Scientist: The target is the zinc finger DksA/TraR C4-type domain-containing protein from Rheinheimera.

Its sequence is: MSITPQIVAKQRLVAELSELEQQIKAELRSEQHQLGTELLMVLEQHLVSFWPDLTKGRLYWPLQKSMSRLEAVLAALSQLDLNMYGICADCEKNIEPERLLHDPATQRCSRCQSLFK

The starting minibinder is: MSIFEIPLNVHMPLLRAVKEILASPDASPEDVRIAQEAYEALKKGFREYMRRRRRERDDDDDDRRRRRR

The two are predicted to dock like this:
């Protein structure tokens, strides 16, 4: 029996999810004003899957990259659970395996990515 | 009210519950059929979520690229 690419992808995504959770908390703790403290308190009361929605429209610019990456990781985990992993969000064809190997949260095939940018 | 757009915090626990029913050897044929319909509805809602999320990321990326010129 061989390890399937989806099992490896899930392991990588779960690991990155944990890293992002800690990174976001560390970023908010390094804020030395009330906004960062208040947001951290809110996030710690909710599952990490809530964080993108809880922070939409509230985020100041430096946290935006981390939260966008978190949302991409969560979406890829949902794709695994839906048996949709590796299917392009735009055209619904298979995403190239090498793109998924490079980044397990890849949402678009190379063709659709070039149209998107 | 439409459920085609379901946020991740609702989608993920519902999908987990639905998949547990589909995997259960004790589930009745009626429960399996209902769970299969729910699974397809969650898949459809997730596709709409992905489309909305995709548009928001496009706008952000374009702004950053323009600033880098």
């Amino acid at each position: 029996m061989s390890i399937t690419p989806q099992i490896v992808a899930k392991q990588r995504l779960v690991a990155e999810l944990s890293e992002l959770e800690q990174q976001i908390k560390a970023e908010l703790r390094s804020e030395q004003h009330q906004l960062g403290t208040e947001l951290l308190m809110v996030l710690e009361q909710h599952l990490v899957s809530f964080w993108p929605d809880l922070t939409k429209g509230r985020l100041y610019w430096p946290l935006q990259k981390s939260m966008s990456r978190l949302e991409a990781v969560l979406a890829a985990l949902s794709q695994l659970d839906l048996n949709m992993y590796g299917i392009c969000a735009d055209c619904e064809k298979n995403i190239e395996p090498e793109r998924l190997l490079h980044d397990p949260a890849t949402q678009r095939c190379s063709r659709c990515q070039s149209l998107f940018k | 009210m439409s459920i085609f757009e379901i946020p991740l915090n609702v989608h993920m626990p519902l999908l987990r519950a639905v998949k547990e029913i589909l995997a259960s050897p004790d589930a009745s044929p009626e429960d399996v059929r209902i769970a299969q319909e729910a699974y397809e509805a969650l898949k459809k809602g997730f596709r709409e979520y992905m489309r909305r999320r995709r548009r928001e990321r496009d706008d952000d990326d374009d702004d950053r690229r323009r600033r880098r010129r």

Colleague: Every structure and binding outcome here is predicted from a modeled interface, not measured.

Scientist: The first design makes three swaps in the binder's second helix: K to L at position 43, R to M at position 47 and R to K at position 54. What happens?

Colleague: The starting binder has no reliable placement on the target, so I can't say what those residues touch. Together the swaps are a predicted loss. Two positive side chains become hydrophobic, but the placement stays uncertain and no contact explains the result. The starting sequence remains the current lead.

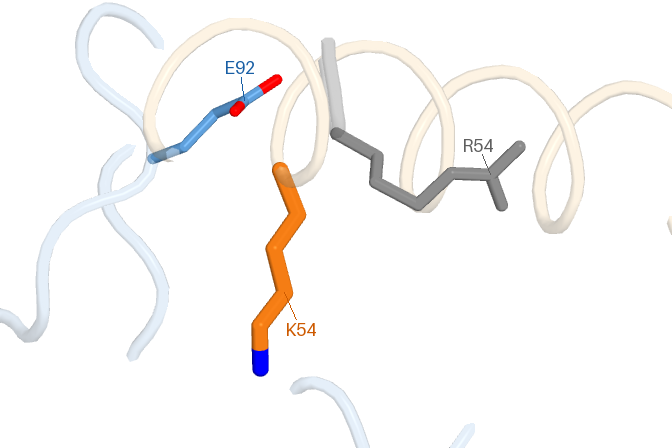
R to K at binder position 54 near target E92, with the old binder overlaid on the new pose, the old side chain gray, the new one orange and target residues blue. The close-ups each come from a single predicted structure, whose polar contacts are dashed; the text counts only contacts that most of the models share.

Scientist: What about R to M at position 67, near the end of that helix?

Colleague: R67 has no identifiable partner, and the swap is predicted to be tolerated. Removing this charge leaves the binding position unresolved, so the current lead stands.

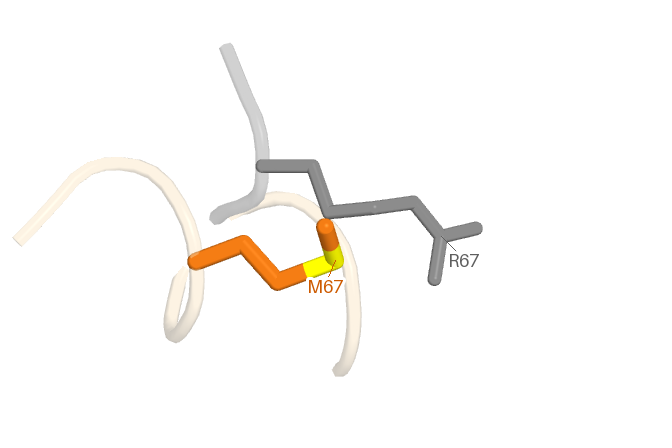
R to M at binder position 67, with the old binder overlaid and no target residue close enough to draw.

Scientist: And N to A at position 9, in the first helix?

Colleague: N9's contacts are unknown too. By the model, the design is about as likely to bind as the current lead. Trading an amide for a methyl group doesn't settle the binder, and the swap isn't kept.

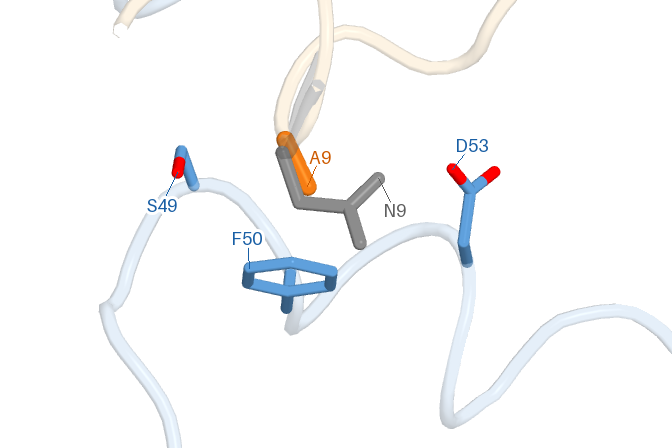
N to A at binder position 9, with target S49, F50 and D53.

Scientist: Back in the second helix, what does R to F at position 64 do?

Colleague: I can't assign R64 a contact, and the prediction hardly moves. An aromatic ring offers surface to bury, but no dependable site for it emerges. Arginine stays.

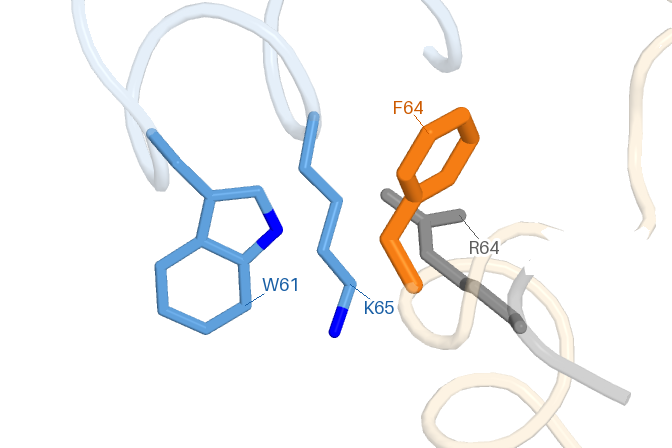
R to F at binder position 64, with the old binder overlaid, beside target W61 and K65.

Scientist: How does E to D at position 56 fare, in the same helix?

Colleague: E56 has no established partner. Shortening it while keeping its negative charge is predicted to be neutral. The docking remains doubtful, and the current lead is unchanged.

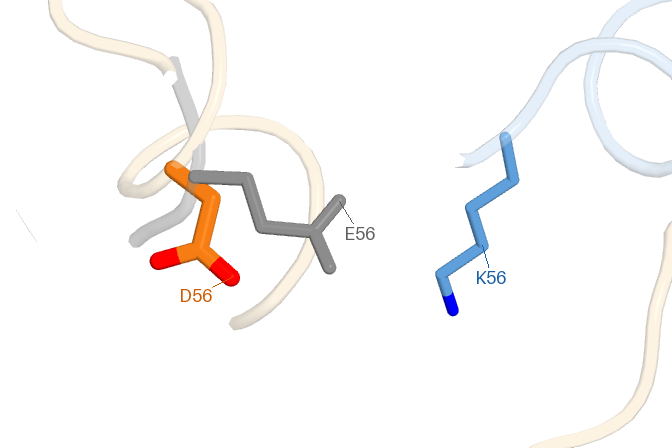
E to D at binder position 56, with target K56.

Scientist: Suppose that helix takes R to Y at position 47, R to N at position 54 and D to M at position 58.

Colleague: None of the original residues can be placed against the target. The combination is predicted to destabilize the complex and is dropped. Three charges disappear at once, and without a trustworthy arrangement I can't tell which matters.

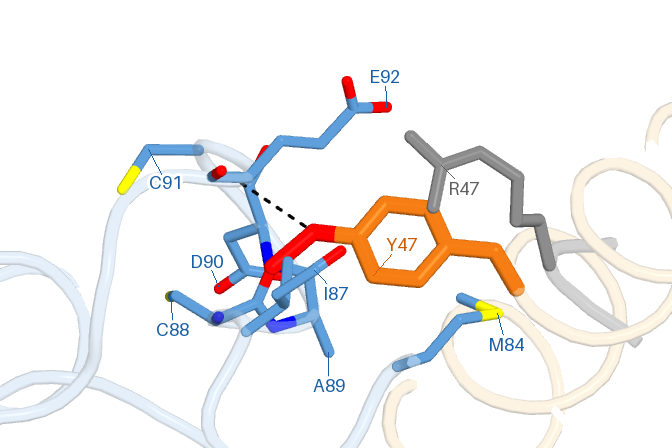
R to Y at binder position 47, with target residues including M84, D90 and E92.

Scientist: What about D to S at position 62?

Colleague: D62 lies in the second helix's acidic stretch, its contacts undefined. A small, neutral serine is predicted to be tolerated, but it brings no clearer placement and isn't adopted.

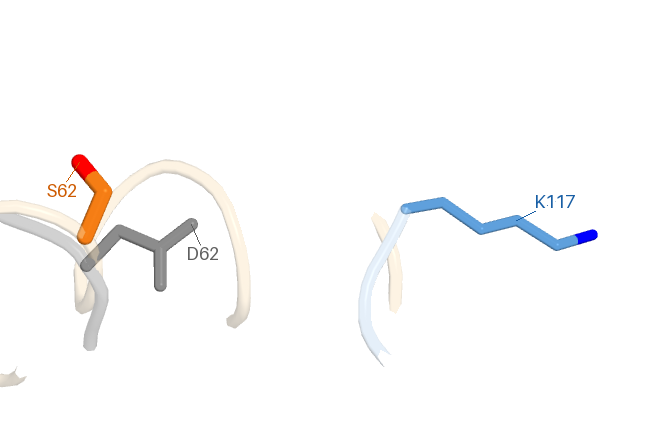
D to S at binder position 62, with target K117.

Scientist: And D to Q at position 58, alone?

Colleague: D58 begins that stretch, also without a known partner. There is no appreciable predicted gain or loss. The interface is just as uncertain with a neutral amide, so aspartate stays.

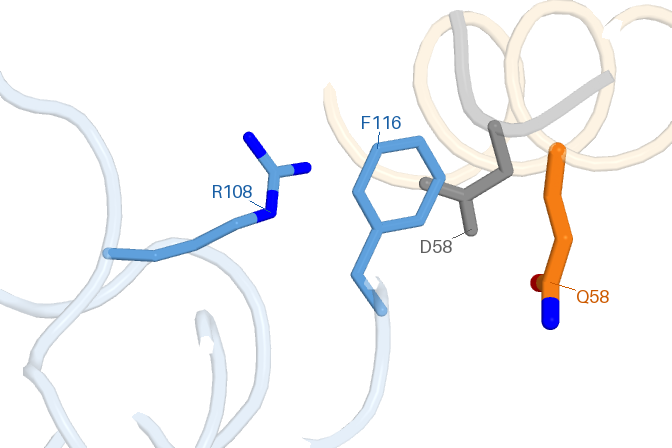
D to Q at binder position 58, with target R108 and F116.

Scientist: Next door, what happens with R to K at position 57?

Colleague: What R57 touches is unclear, and the design is predicted to be about level with the current lead. Lysine preserves the charge, resolves nothing about the docking and isn't carried forward.

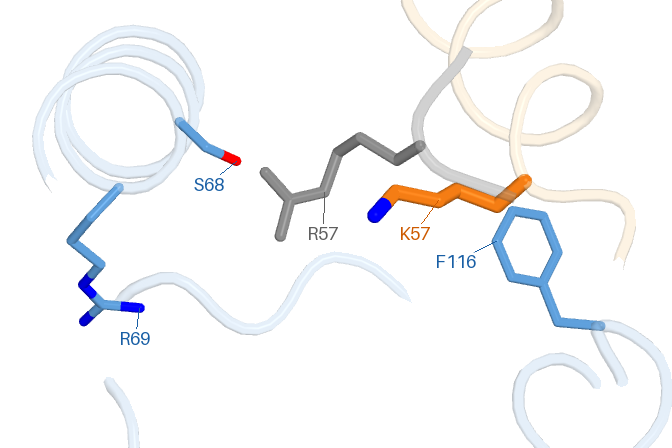
R to K at binder position 57, with target S68, R69 and F116.

Scientist: How about M to F at position 50, also in the second helix?

Colleague: M50 has no dependable contacts in the current lead. The swap is predicted to be damaging, so methionine stays. A rigid ring may be harder to accommodate than a flexible chain, though the structure is too uncertain to show that.

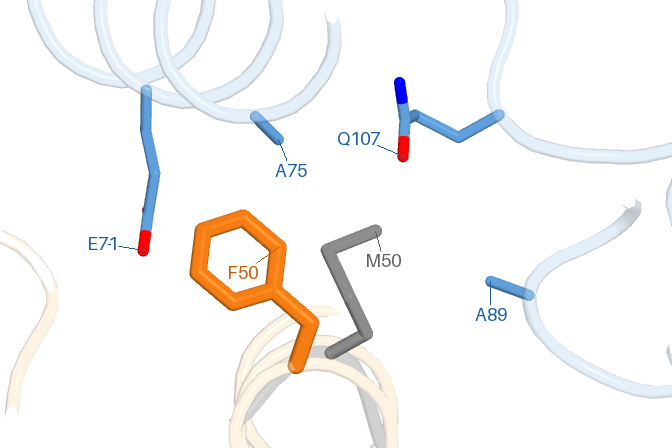
M to F at binder position 50, with target E71, A75, A89 and Q107.

Scientist: Returning to the first helix, what does N to G at position 9 do?

Colleague: N9 still has no assignable partner. This swap is predicted to stabilize the complex greatly, and the design becomes the current lead. The binder now takes a definite position, with G9 hydrogen-bonded to target S49, backbone to backbone. Since alanine makes little difference here, I infer that even a methyl group obstructs the approach, or that the backbone needs glycine's freedom to bend.

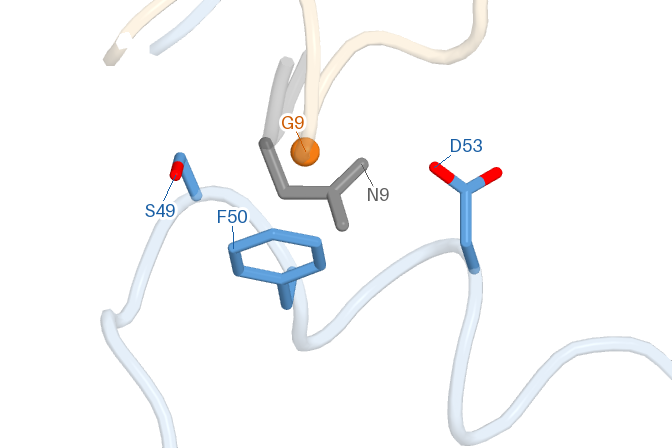
N to G at binder position 9, with target S49, F50 and D53.

Scientist: With G9 in place, take K to A at position 43, R to T at position 51 and R to G at position 53.

Colleague: In the second helix, K43 rests against target L82 and M84, R51 has no lasting contact, and R53 forms a salt bridge with target E71. The design is far less likely to bind, by the model, and is discarded. Its defined placement vanishes. Lost packing, a lost charge pair and a helix-loosening glycine could each contribute.

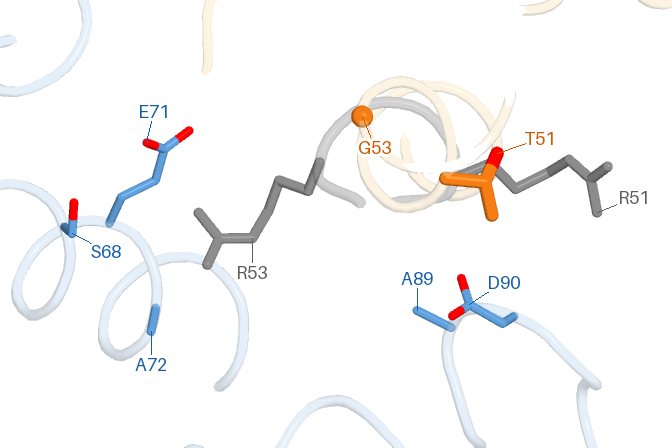
R to G at binder position 53 and R to T at position 51, with target S68, E71, A72, A89 and D90.

Scientist: What about F to Y at position 46, in the same helix?

Colleague: F46 nestles among target A75, S78, Q79, L82 and M84. Adding the hydroxyl is a large predicted loss, so phenylalanine stays. Yet Y46 keeps those neighbors and hydrogen-bonds to the target's A75 backbone. Binder P7 and L8 also gain contacts with target D53, and binder Y49 leans on target E71. These contacts don't explain the loss. Perhaps burying a polar group costs more than its bond repays.

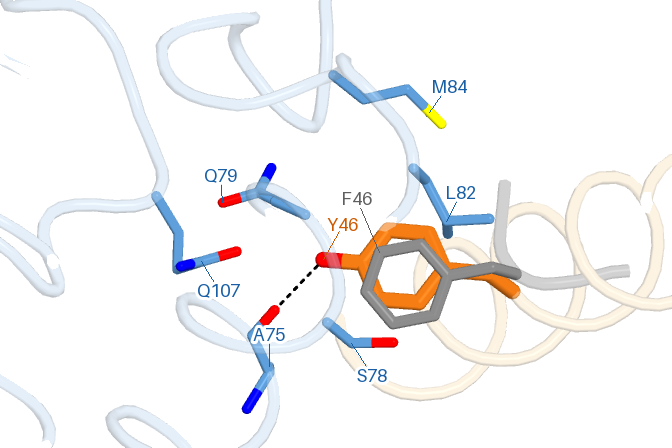
F to Y at binder position 46, with target A75, S78, Q79, L82, M84 and Q107.

Scientist: Further along, how about R to W at position 53, R to V at position 57 and R to M at position 66?

Colleague: R53 pairs with target E71, R57 lies against target F116, and R66 has no regular partner. The set is predicted to be tolerated, without displacing the current lead. W53 still touches target E71 but cannot form the salt bridge, while V57 and M66 make no persistent contact. Binder M50 now reaches target A75, so new packing may offset what is lost.

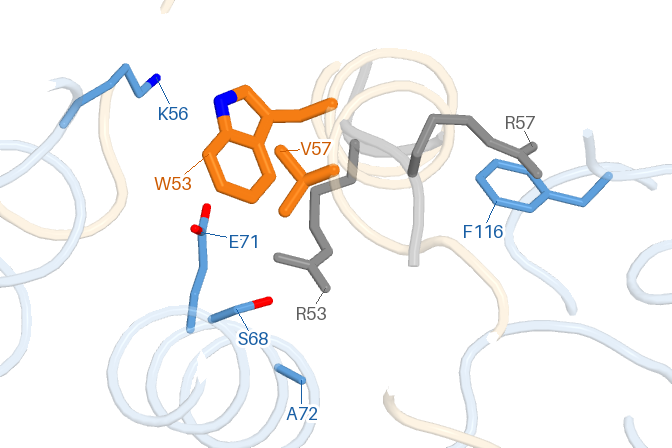
R to W at binder position 53 and R to V at position 57, with target residues including E71 and F116.

Scientist: And Y to D at position 49, R to K at position 51 and R to Y at position 57?

Colleague: On that same helix, Y49 hydrogen-bonds to target E71, R51 is unengaged, and R57 meets target F116. These swaps are predicted to destabilize the complex severely and aren't kept. The binder no longer docks reliably. Aspartate may be repelled by the target's acidic E71, but this design doesn't isolate that swap.

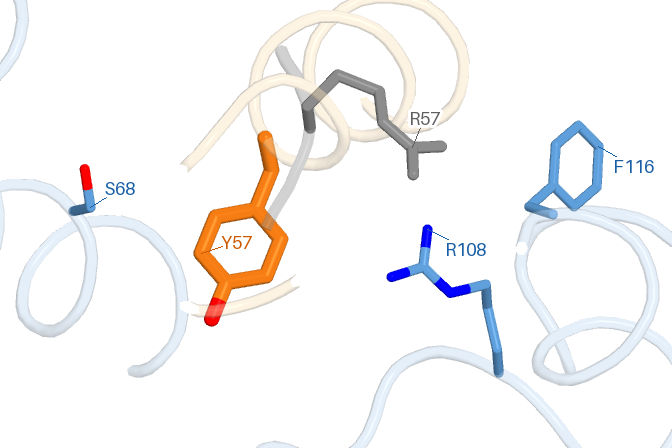
R to Y at binder position 57, with target S68, R108 and F116.

Scientist: In the first helix, what happens with K to N at position 19?

Colleague: K19 lies against target D81, forming a salt bridge and a hydrogen bond to its backbone. Predicted binding is essentially unchanged, and the current lead stands. N19 retains only the hydrogen bond, which suggests the charge pair is dispensable.

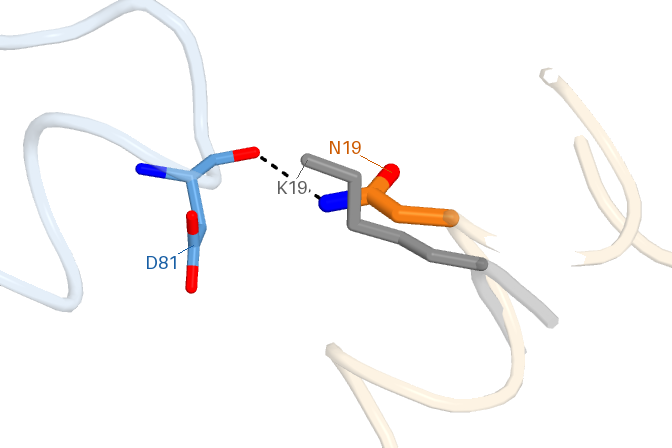
K to N at binder position 19, with target D81.

Scientist: What about K to R at position 19, Y to W at position 49 and D to Q at position 59?

Colleague: K19 engages target D81, Y49 bonds to target E71, and D59, in the acidic stretch, has no consistent partner. The combination is a large predicted gain and becomes the current lead. R19 keeps lysine's interactions, Q59 stays unengaged, and W49 presses against target E71 and A75. Binder K43 also gains a hydrogen bond to the target's L82 backbone. The broad tryptophan ring may cover that target helix better, although the credit belongs to the swaps together.

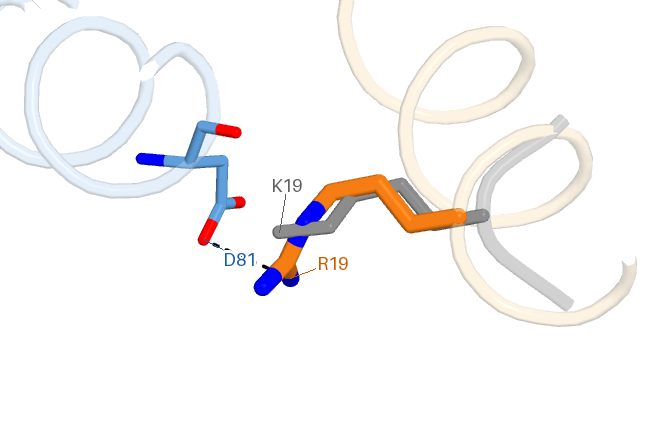
K to R at binder position 19, with target D81.

Scientist: From there, take P to N at position 7, K to E at position 44 and R to D at position 65.

Colleague: P7, in a loop, grazes target D53. In the second helix, K44 has no stable contact and R65 just brushes target F116. The design is predicted to be very damaging and is set aside. N7 sits more firmly against target D53, neither acid holds a contact, and binder R52 is no longer near the like-charged target K56. That doesn't account for the loss. Proline's rigidity or the binder's overall charge might matter.

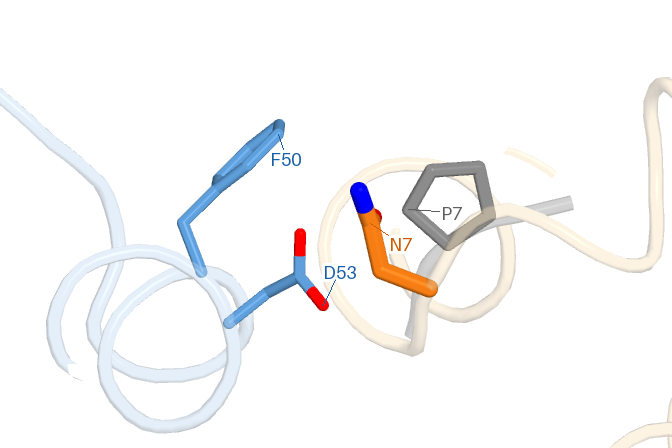
P to N at binder position 7, with target F50 and D53.

Scientist: How about G to H at position 9, M to S at position 50 and D to T at position 58?

Colleague: G9 bonds through its backbone to target S49, M50 contacts target Q79 and Q107, and D58 pairs with target R108 while touching target F116. By the model, this design is much less likely to bind, so the current lead holds. H9 meets target F50 and hydrogen-bonds to target D53, but the bonding to target S49 is gone, and S50 and T58 only skim the surface. Binder V10, M12 and P13 lose their packing against target F50, S49 and L47, respectively. Histidine may pry the first helix away, and new contacts from binder R54 and R57 apparently can't compensate. The other swaps may share the blame.

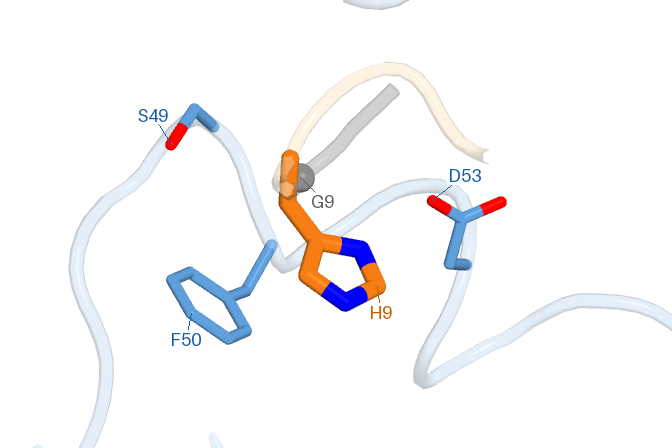
G to H at binder position 9, with target S49, F50 and D53.

Scientist: Which design comes out best overall?

Colleague: The one carrying G9, R19, W49 and Q59. It has a well-defined modeled interface and is far more likely to bind than the start, by the model.

Its sequence is: MSIFEIPLGVHMPLLRAVREILASPDASPEDVRIAQEAYEALKKGFREWMRRRRRERDQDDDDRRRRRR

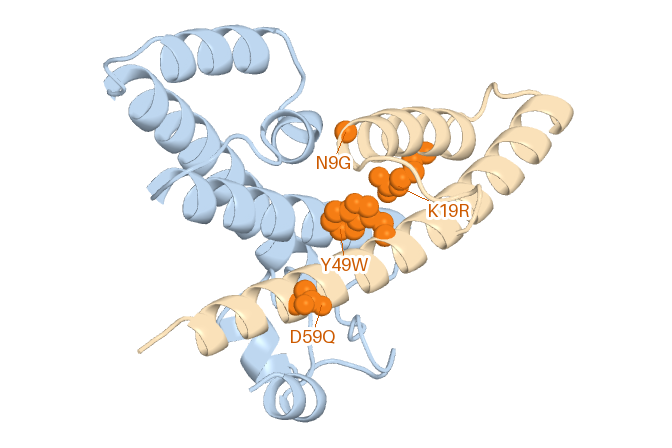
The whole final complex, with the target pale blue, the binder pale orange and side chains that differ from the start as orange spheres.

Scientist: So what does this target want from a binder?

Colleague: The predictions most clearly favor glycine at binder position 9, close against target S49, with hydrophobic L8, V10, M12 and P13 packing nearby. At position 19, they accept a hydrogen-bond donor for the target's D81 backbone, charged or not.

On the second helix, they favor a nonpolar face of F46, W49 and flexible M50, along the target helix running through E71, A75 and L82. Around it, binder Y39 and K43 bond to the target backbone, while binder R47, R53 and D58 pair with target E92, E71 and R108. The value of those individual contacts isn't isolated.

The predictions argue against tyrosine at binder position 46 and any of the tested side chains at 9. From combined swaps only, they also discourage an acid at 49, replacing P7, and cutting back K43, M50 or R53.